How does an antibody grip a loop that has almost no side chains? This site offers a glycine-rich stretch, mostly bare backbone, with charged and aromatic residues nearby. It belongs to a DUF2147 domain-containing protein from unclassified Candidatus Rokubacteria, and the sequence may be just one domain of that protein.

Target: MSMIGASLVVLLGLTAGSAQQPTVDGTWEGTWATGGSRGGLVLRLTQSGERVWGTYDVDGGPAGTLRGLLVKGTLKDDDLTLAGHGRTLFEGRVRGETIVGSYRATKTFKEFYVRRR

Starting antibody Fv: VH: EVQLQESGPSLVKPSQTLSLTCSVTGDSIGLHFWSWIRKFPGNKLEYMGYISLSGKTLYHPSLKSRISITRDTSKNQYYLQLNSVTTEDTATYYCASTSNGVWGAGTTVTVSS VL: DIVLTQSPATLSVTPGDSVSLSCRASQSILKALHWYQQKSHESPRLLIKYASTLESGIPSRFSGSGSGTDFTLSINSVETEDFGMYFCQQSYEDLLTFGGGTKLEIK

Folding the sequences together gives this model.
């Protein structure tokens, strides 16, 4: 696979990004929780192909309410991954009008549940 | 309003398995983290562990080899199983949603011959 | 483990007195400190979350303050229903830990 192989790898890589599952565009609202804490969560997402970016608001944690925090990541099939500042990471599964997953930002294991607004 | 109630034996012999049930009313157990906490004689509290929304568990390191937390969403119940108990496991056992700050009234379990 | 040390162990007061209860953490936990009341034969009752946020339905005579390692629960004008145990709890880490408690009793 010479140059065509590199182009086919690019085409294989390009085809991996060409057809996308149900979109995550829009505003998603719900909650996050740990064993010892809970709070509100809002995701505002834009999607182009497999790429996803946007912001999130979070409240109820030790830092209080934080708004407009940036995230970017991917949606592959139903698997959403969003990275934020520092070690912030959302990993969720999209099921129609819900996203359920884990959310890591600090020392605690968090789960989240949001619905499209 | 969420309410929790513990049930199970009040007396367990050493080396046996302690099994407790938490019955939850007023909410679905699939939507929250659910915990077990115990209070020893002398009023010391120990967080034993949780089961999460997705069914993942966390256990206190000192209990990891003997503890199991499970749930049955159709019954709206979750459970504690503590194997190989000793007299040091004598305590009042609470079920709780500590993320919501809601606890049961507790059930006292004595481990004795 | 994060150790929470409460003081005093017992506090004897007359109704109408104002009191402060202390909780000290072995490391900084930011504001991830919560206060509970537990009366005999009752479920623990959440009073204060995240150091200073009053839980819905809790009388305004209760207040909390602090951050980092030093936290205080204050009760302005203790009422007879306030006697009982008070304990703090941290949620900074997944392995939750609790203070040893302060018994508030009638003098």
């Amino acid at each position: 696979m010479s140059m065509i192989g590199a182009s086919l790898v690019v085409l294989l890589g390009l085809t991996a990004g060409s057809a996308q599952q149900p979109t995550v565009d829009g505003t998603w609202e719900g909650t996050w929780a740990t064993g010892g804490s809970r709070g509100g969560l809002v995701l505002r997402l834009t999607q182009s192909g497999e790429r996803v970016w946007g912001t999130y608001d979070v409240d109820g944690g030790p830092a209080g309410t934080l708004r407009g925090l940036l995230v970017k990541g991917t949606l592959k099939d139903d698997d959403l991954t969003l990275a934020g500042h520092g070690r912030t990471l959302f990993e969720g599964r999209v099921r129609g009008e819900t996203i359920v997953g884990s959310y890591r930002a600090t020392k605690t294991f968090k789960e989240f549940y949001v619905r499209r607004r | 309003e969420v309410q929790l109630q513990e049930s199970g034996p009040s007396l367990v012999k050493p080396s046996q398995t302690l099994s407790l049930t938490c019955s939850v009313t007023g909410d679905s157990i699939g939507l929250h983290f659910w915990s077990w906490i115990r209070k020893f004689p002398g009023n010391k509290l120990e967080y034993m562990g949780y089961i999460s929304l997705s069914g993942k568990t966390l256990y206190h390191p000192s209990l990891k080899s003997r503890i199991s937390i499970t749930r049955d969403t159709s019954k709206n119940q979750y459970y504690l199983q503590l194997n190989s108990v000793t007299t040091e496991d004598t305590a009042t056992y609470y079920c709780a949603s500590t993320s919501n700050g809601v606890w049961g009234a507790g059930t006292t379990v004595t481990v004795s011959s | 483990d994060i150790v929470l040390t409460q003081s005093p162990a017992t506090l004897s007061v007359t109704p109408g007195d104002s009191v402060s209860l202390s909780c000290r953490a072995s490391q900084s936990i930011l504001k991830a400190l919560h206060w509970y009341q537990q009366k005999s034969h009752e479920s623990p009752r959440l009073l204060i979350k995240y150091a200073s946020t009053l839980e819905s339905g809790i009388p305004s005579r209760f207040s909390g303050s602090g951050s980092g390692t030093d936290f205080t629960l204050s009760i302005n004008s203790v009422e007879t229903e306030d006697f009982g145990m008070y304990f703090c709890q941290q949620s900074y880490e997944d392995l939750l830990t609790f203070g040893g408690g302060t018994k508030l009793e009638i003098k």

Numbering runs sequentially along each chain. Antibody residues are marked VH or VL, and unmarked residues belong to the target. All structures and changes in binding described here come from computation, not experiment.

## Trial 1: VL Y92→P

Q: What does VL Y92→P, in CDR-L3, do to the starting design?

A: It is predicted to be neutral and is not kept. The tyrosine lies against target K107, whereas the proline variant makes a backbone hydrogen bond to T108. One contact may simply offset the other.

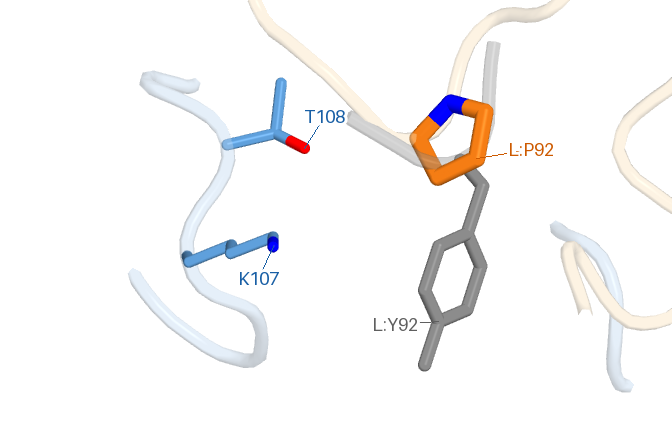
VL Y92→P beside target K107 and T108, with the old side chain gray, the new one orange and the target's residues blue. The close-ups each come from a single predicted structure, whose polar contacts are dashed; the discussion ignores those that don't recur across predictions.

## Trial 2: VL L30→V

Q: How does VL L30→V, in CDR-L1, fare?

A: The variant is predicted to bind better and becomes the best design so far. Leucine only grazes target P62, and valine makes no lasting contact. The shorter, branched side chain might suit its own loop, but the contacts do not explain the gain.

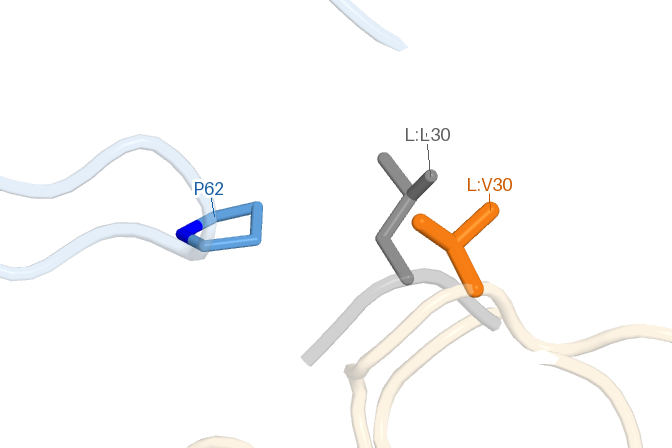
VL L30→V near target P62.

## Trial 3: VL D94→S

Q: With VL V30 in place, what follows from VL D94→S in CDR-L3?

A: The substitution is predicted to be highly deleterious and is discarded. Aspartate rests against target T108 and F109 and hydrogen-bonds to the F109 backbone, while serine holds none of these. The VL S91 hydrogen bond to S37 and the VL E93 salt bridge to K107 also vanish, suggesting that the aspartate helps position its loop.

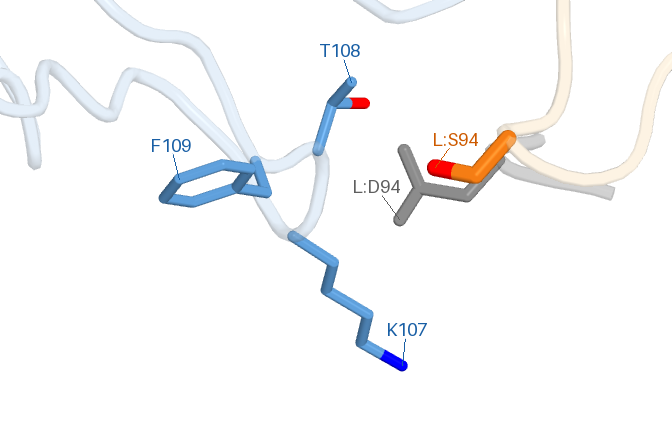
VL D94→S with target K107, T108 and F109.

## Trial 4: VH K56→Y

Q: What happens with VH K56→Y in CDR-H2?

A: Binding is predicted to be far worse, so lysine stays. Both side chains lie against target F109, but contacts change elsewhere. VH H32 gains T31, A33 and F112, while VH L31 loses Y113, VL S91 loses its bond to S37, and VL E93 its salt bridge to K107. The rigid ring may shift the antibody where a flexible lysine can adapt.

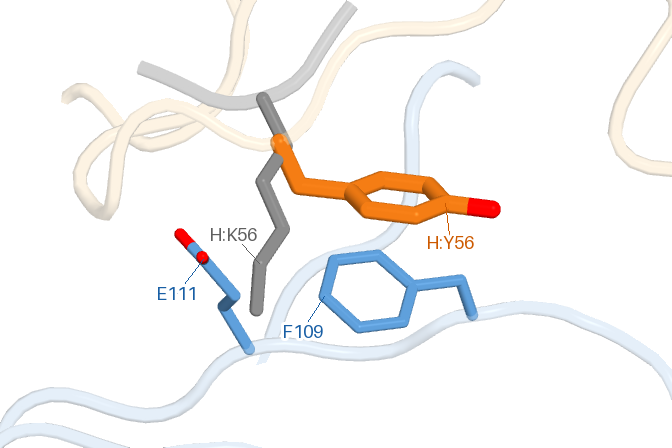
VH K56→Y with target F109 and E111.

## Trial 5: VH S35→Y

Q: What is the effect of VH S35→Y, at the end of CDR-H1?

A: It is predicted to be very harmful and is dropped. Serine just brushes target G35, and with tyrosine the complex cannot be modelled reliably. There is probably no room for a large ring here.

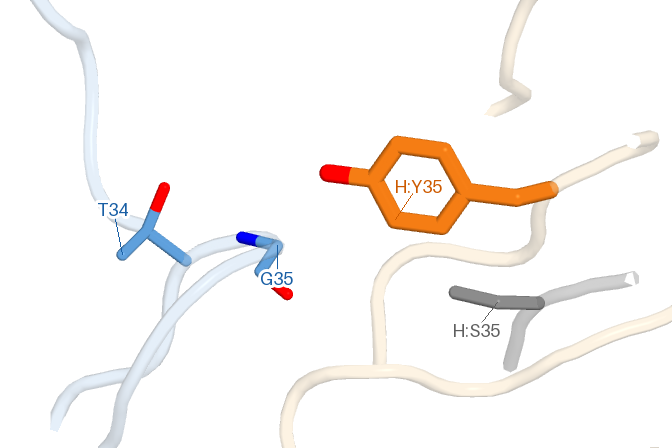
VH S35→Y near target T34 and G35.

## Trial 6: VH N100→R

Q: How does VH N100→R, in CDR-H3, compare?

A: This substitution is predicted to be neutral and is not adopted. Asparagine both touches and hydrogen-bonds to target R38, while arginine only touches it. Neither the lost bond nor the pairing of like charges seems costly, perhaps because the side chains can reach water.

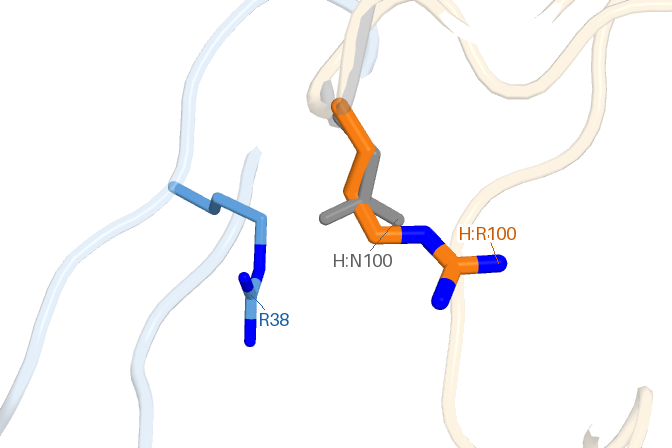
VH N100→R beside target R38.

## Trial 7: VH F33→L

Q: What comes of VH F33→L in CDR-H1?

A: The variant is predicted to bind much worse and is rejected. Phenylalanine spans target A33, T34, G35, F109 and E111, but leucine reaches only T34 and G35. VH S99 also loses G36, and VL E93 its salt bridge to K107. The broad ring appears to bridge two target segments in a way leucine cannot.

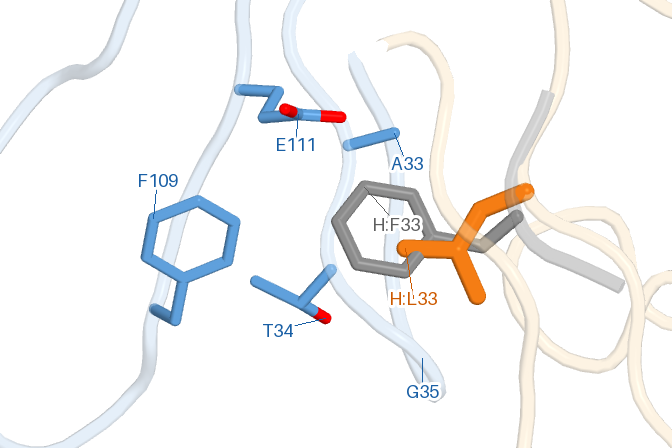
VH F33→L with target A33, T34, G35, F109 and E111.

## Trial 8: VH L53→M

Q: What does VH L53→M do in CDR-H2?

A: It is predicted to be beneficial, and joins VL V30 in the best design so far. Methionine preserves leucine's backbone hydrogen bond and packing with target E111, and adds contact with F112. Its longer, unbranched side chain probably accounts for the extra reach along this strand.

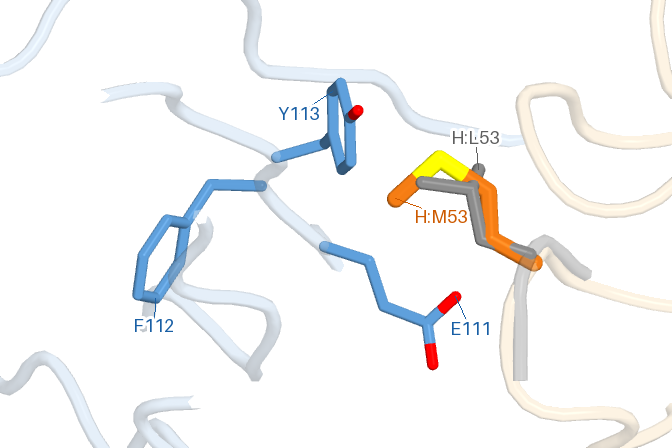
VH L53→M with target E111, F112 and Y113.

## Trial 9: VH S54→Y

Q: Next to VH M53, how does VH S54→Y fare?

A: Worse binding is predicted, and serine is retained. Serine hydrogen-bonds to target E111 through both backbone and side chain. Tyrosine keeps the backbone bond, touches V100, G101 and E111, and bonds to the F112 backbone, but the side-chain bond to E111 goes, as does the VH L31 contact with Y113. A well-placed small hydroxyl seems worth more than the added surface.

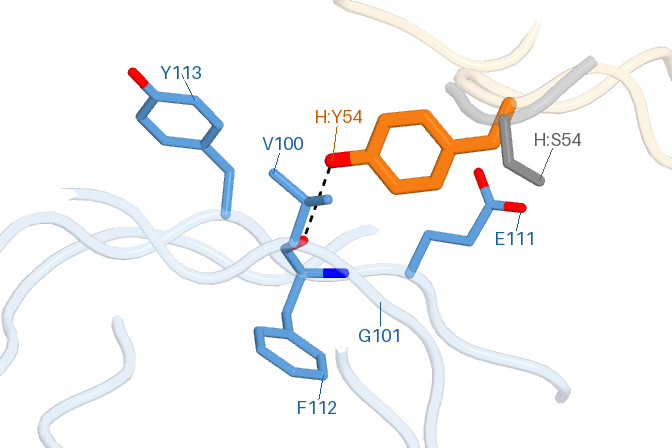
VH S54→Y with target V100, G101, E111, F112 and Y113.

## Trial 10: VL E93→D

Q: What results from VL E93→D in CDR-L3?

A: The change is predicted to be neutral, so glutamate stays. In the best design so far, it only skims target K107 and T108, whereas aspartate forms a salt bridge with K107. Such a pair may gain little when both charges are already well solvated.

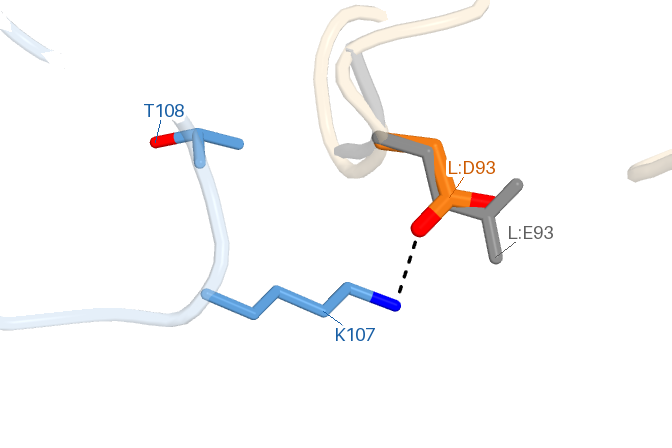
VL E93→D near target K107 and T108.

## Trial 11: VH N100→T

Q: What about VH N100→T in CDR-H3?

A: Threonine is predicted to be harmless but no improvement, and is not kept. It touches target R38 without asparagine's hydrogen bond. Meanwhile, R38 gains a bond to the VH L31 backbone and contact with VH H32, which may compensate.

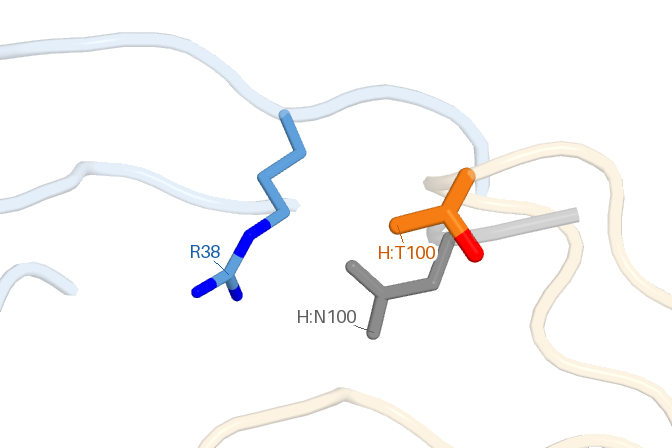
VH N100→T beside target R38.

## Trial 12: VH N100→Q

Q: And VH N100→Q, which lengthens the amide side chain?

A: Predicted binding is about the same, and asparagine remains. Glutamine also lies against target R38 without a hydrogen bond. All three replacements give up that bond at no clear cost, so it appears dispensable.

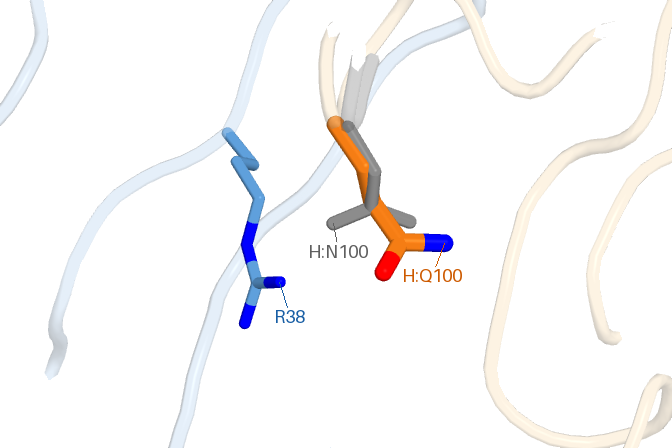
VH N100→Q beside target R38.

## Trial 13: VH H32→N

Q: How does VH H32→N, in CDR-H1, turn out?

A: It is predicted to be neutral and is left out. Histidine bonds to target R38 in the starting design but has no stable contact in the best design so far. Asparagine restores a hydrogen bond there, yet polar contacts with R38 again seem to count for little.

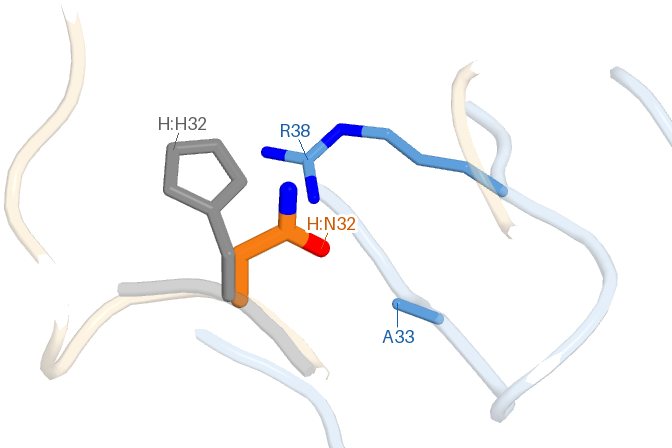
VH H32→N near target A33 and R38.

## Trial 14: VL D94→G

Q: What happens when VL D94→G removes a CDR-L3 side chain?

A: The substitution is predicted to be harmful and is discarded. Contact with target T108 and the hydrogen bond to the F109 backbone both disappear. A new backbone bond from VL Y92 to T108 apparently cannot replace them. Like serine, glycine points to the value of aspartate's carboxylate, a good acceptor for a backbone amide.

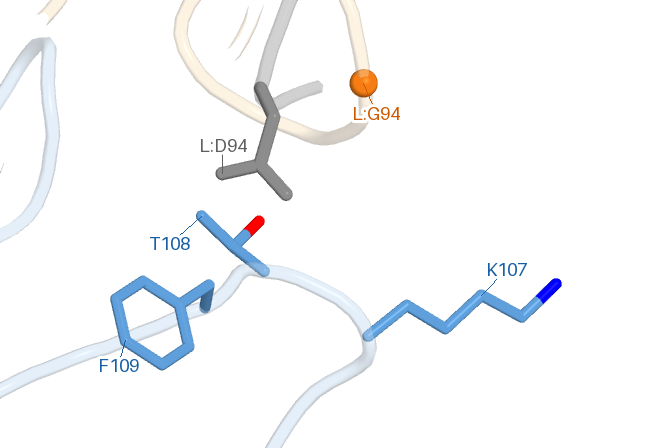
VL D94→G with target K107, T108 and F109.

## Trial 15: VL Y92→D

Q: What does VL Y92→D do in CDR-L3?

A: No real change in binding is predicted, and tyrosine stays. The ring now makes only glancing contact with target K107 and T108, while aspartate forms a salt bridge with K107. As at VL 93, pairing with this lysine brings no evident reward.

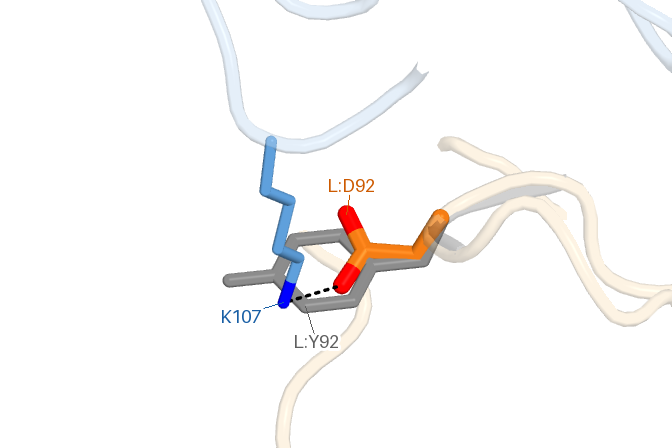
VL Y92→D near target K107, with the old binder laid onto the new pose.

## Trial 16: VH F33→Y

Q: What follows from adding a hydroxyl in CDR-H1 with VH F33→Y?

A: This is predicted to be strongly deleterious and is rejected. Tyrosine keeps all of phenylalanine's contacts and adds hydrogen bonds to the backbone of target F109 and E111, so the contacts alone do not explain the loss. Burying the hydroxyl may cost more in crowding or lost hydration than the bonds return.

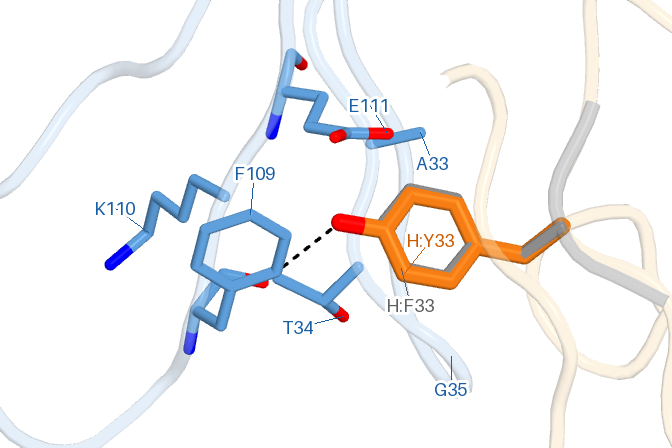
VH F33→Y with target A33, T34, G35, F109, K110 and E111.

## Trial 17: VH Y50→L

Q: How does VH Y50→L, in CDR-H2, compare?

A: The variant is predicted to bind worse and is dropped. Tyrosine sits against target G35, which leucine scarcely reaches. A flat ring probably covers the exposed backbone of a glycine better than a shorter, branched side chain does.

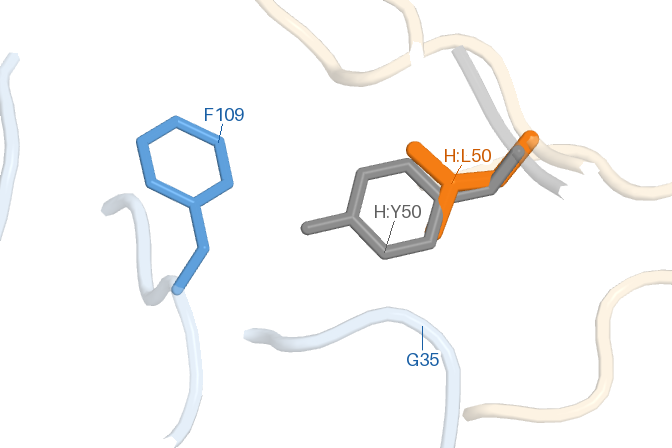
VH Y50→L with target G35 and F109.

## Trial 18: VH F33→H

Q: What is the effect of VH F33→H in CDR-H1?

A: Histidine is predicted to be very harmful and is not adopted. It keeps phenylalanine's contacts with target A33, T34, G35 and E111 but loses F109. Together with leucine and tyrosine, it suggests that this spot needs both the size and the nonpolar character of a phenyl ring.

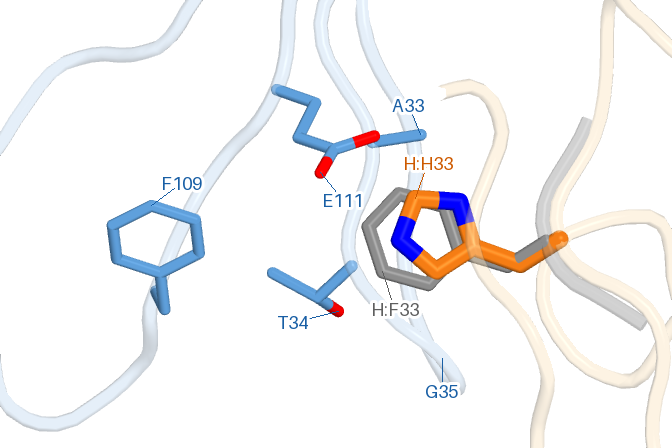
VH F33→H with target A33, T34, G35, F109 and E111.

## The resulting design

The best design overall carries VL L30→V and VH L53→M. It is predicted to bind far better than the starting design, with a confidently modelled interface.

Final sequence: VH: EVQLQESGPSLVKPSQTLSLTCSVTGDSIGLHFWSWIRKFPGNKLEYMGYISMSGKTLYHPSLKSRISITRDTSKNQYYLQLNSVTTEDTATYYCASTSNGVWGAGTTVTVSS VL: DIVLTQSPATLSVTPGDSVSLSCRASQSIVKALHWYQQKSHESPRLLIKYASTLESGIPSRFSGSGSGTDFTLSINSVETEDFGMYFCQQSYEDLLTFGGGTKLEIK

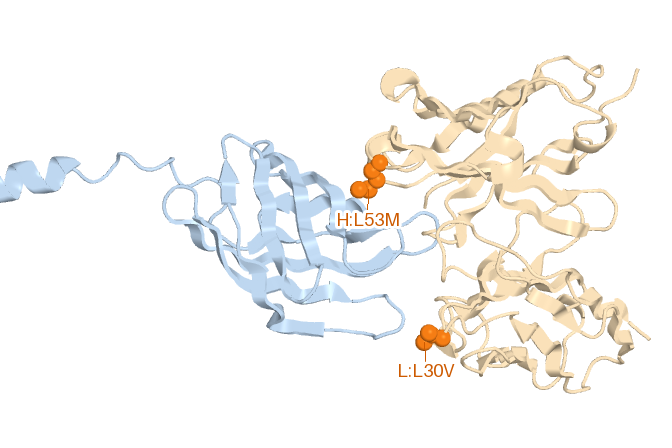
The whole final complex, with the target pale blue, the binder pale orange and the side chains that differ from the start as orange spheres.

## What this target wants

The predictions favor close cover of the target's glycine-rich loop: phenylalanine at VH 33, bridging to F109 and E111, tyrosine at VH 50 over G35, and a small residue at VH 35. VH T98, VH S99, VL Y50, VL S91 and VL L96 also contact this loop, though none is varied here.

Along target T108 to F112, they favor aspartate at VL 94 for the F109 backbone, flexible lysine at VH 56 against F109, serine at VH 54 bonding to E111 alongside VH S52, and methionine at VH 53 reaching F112. Valine is preferred to leucine at VL 30 for reasons that remain unclear.

The substitutions tried at VH 32, VH 100, VL 92 and VL 93 are tolerated, but new bonds to target R38 or K107 bring no predicted gain. The predictions argue against tyrosine at VH 35, 54 or 56, against trimming VH Y50 or VL D94, and against replacing VH F33, even with a ring that makes more hydrogen bonds.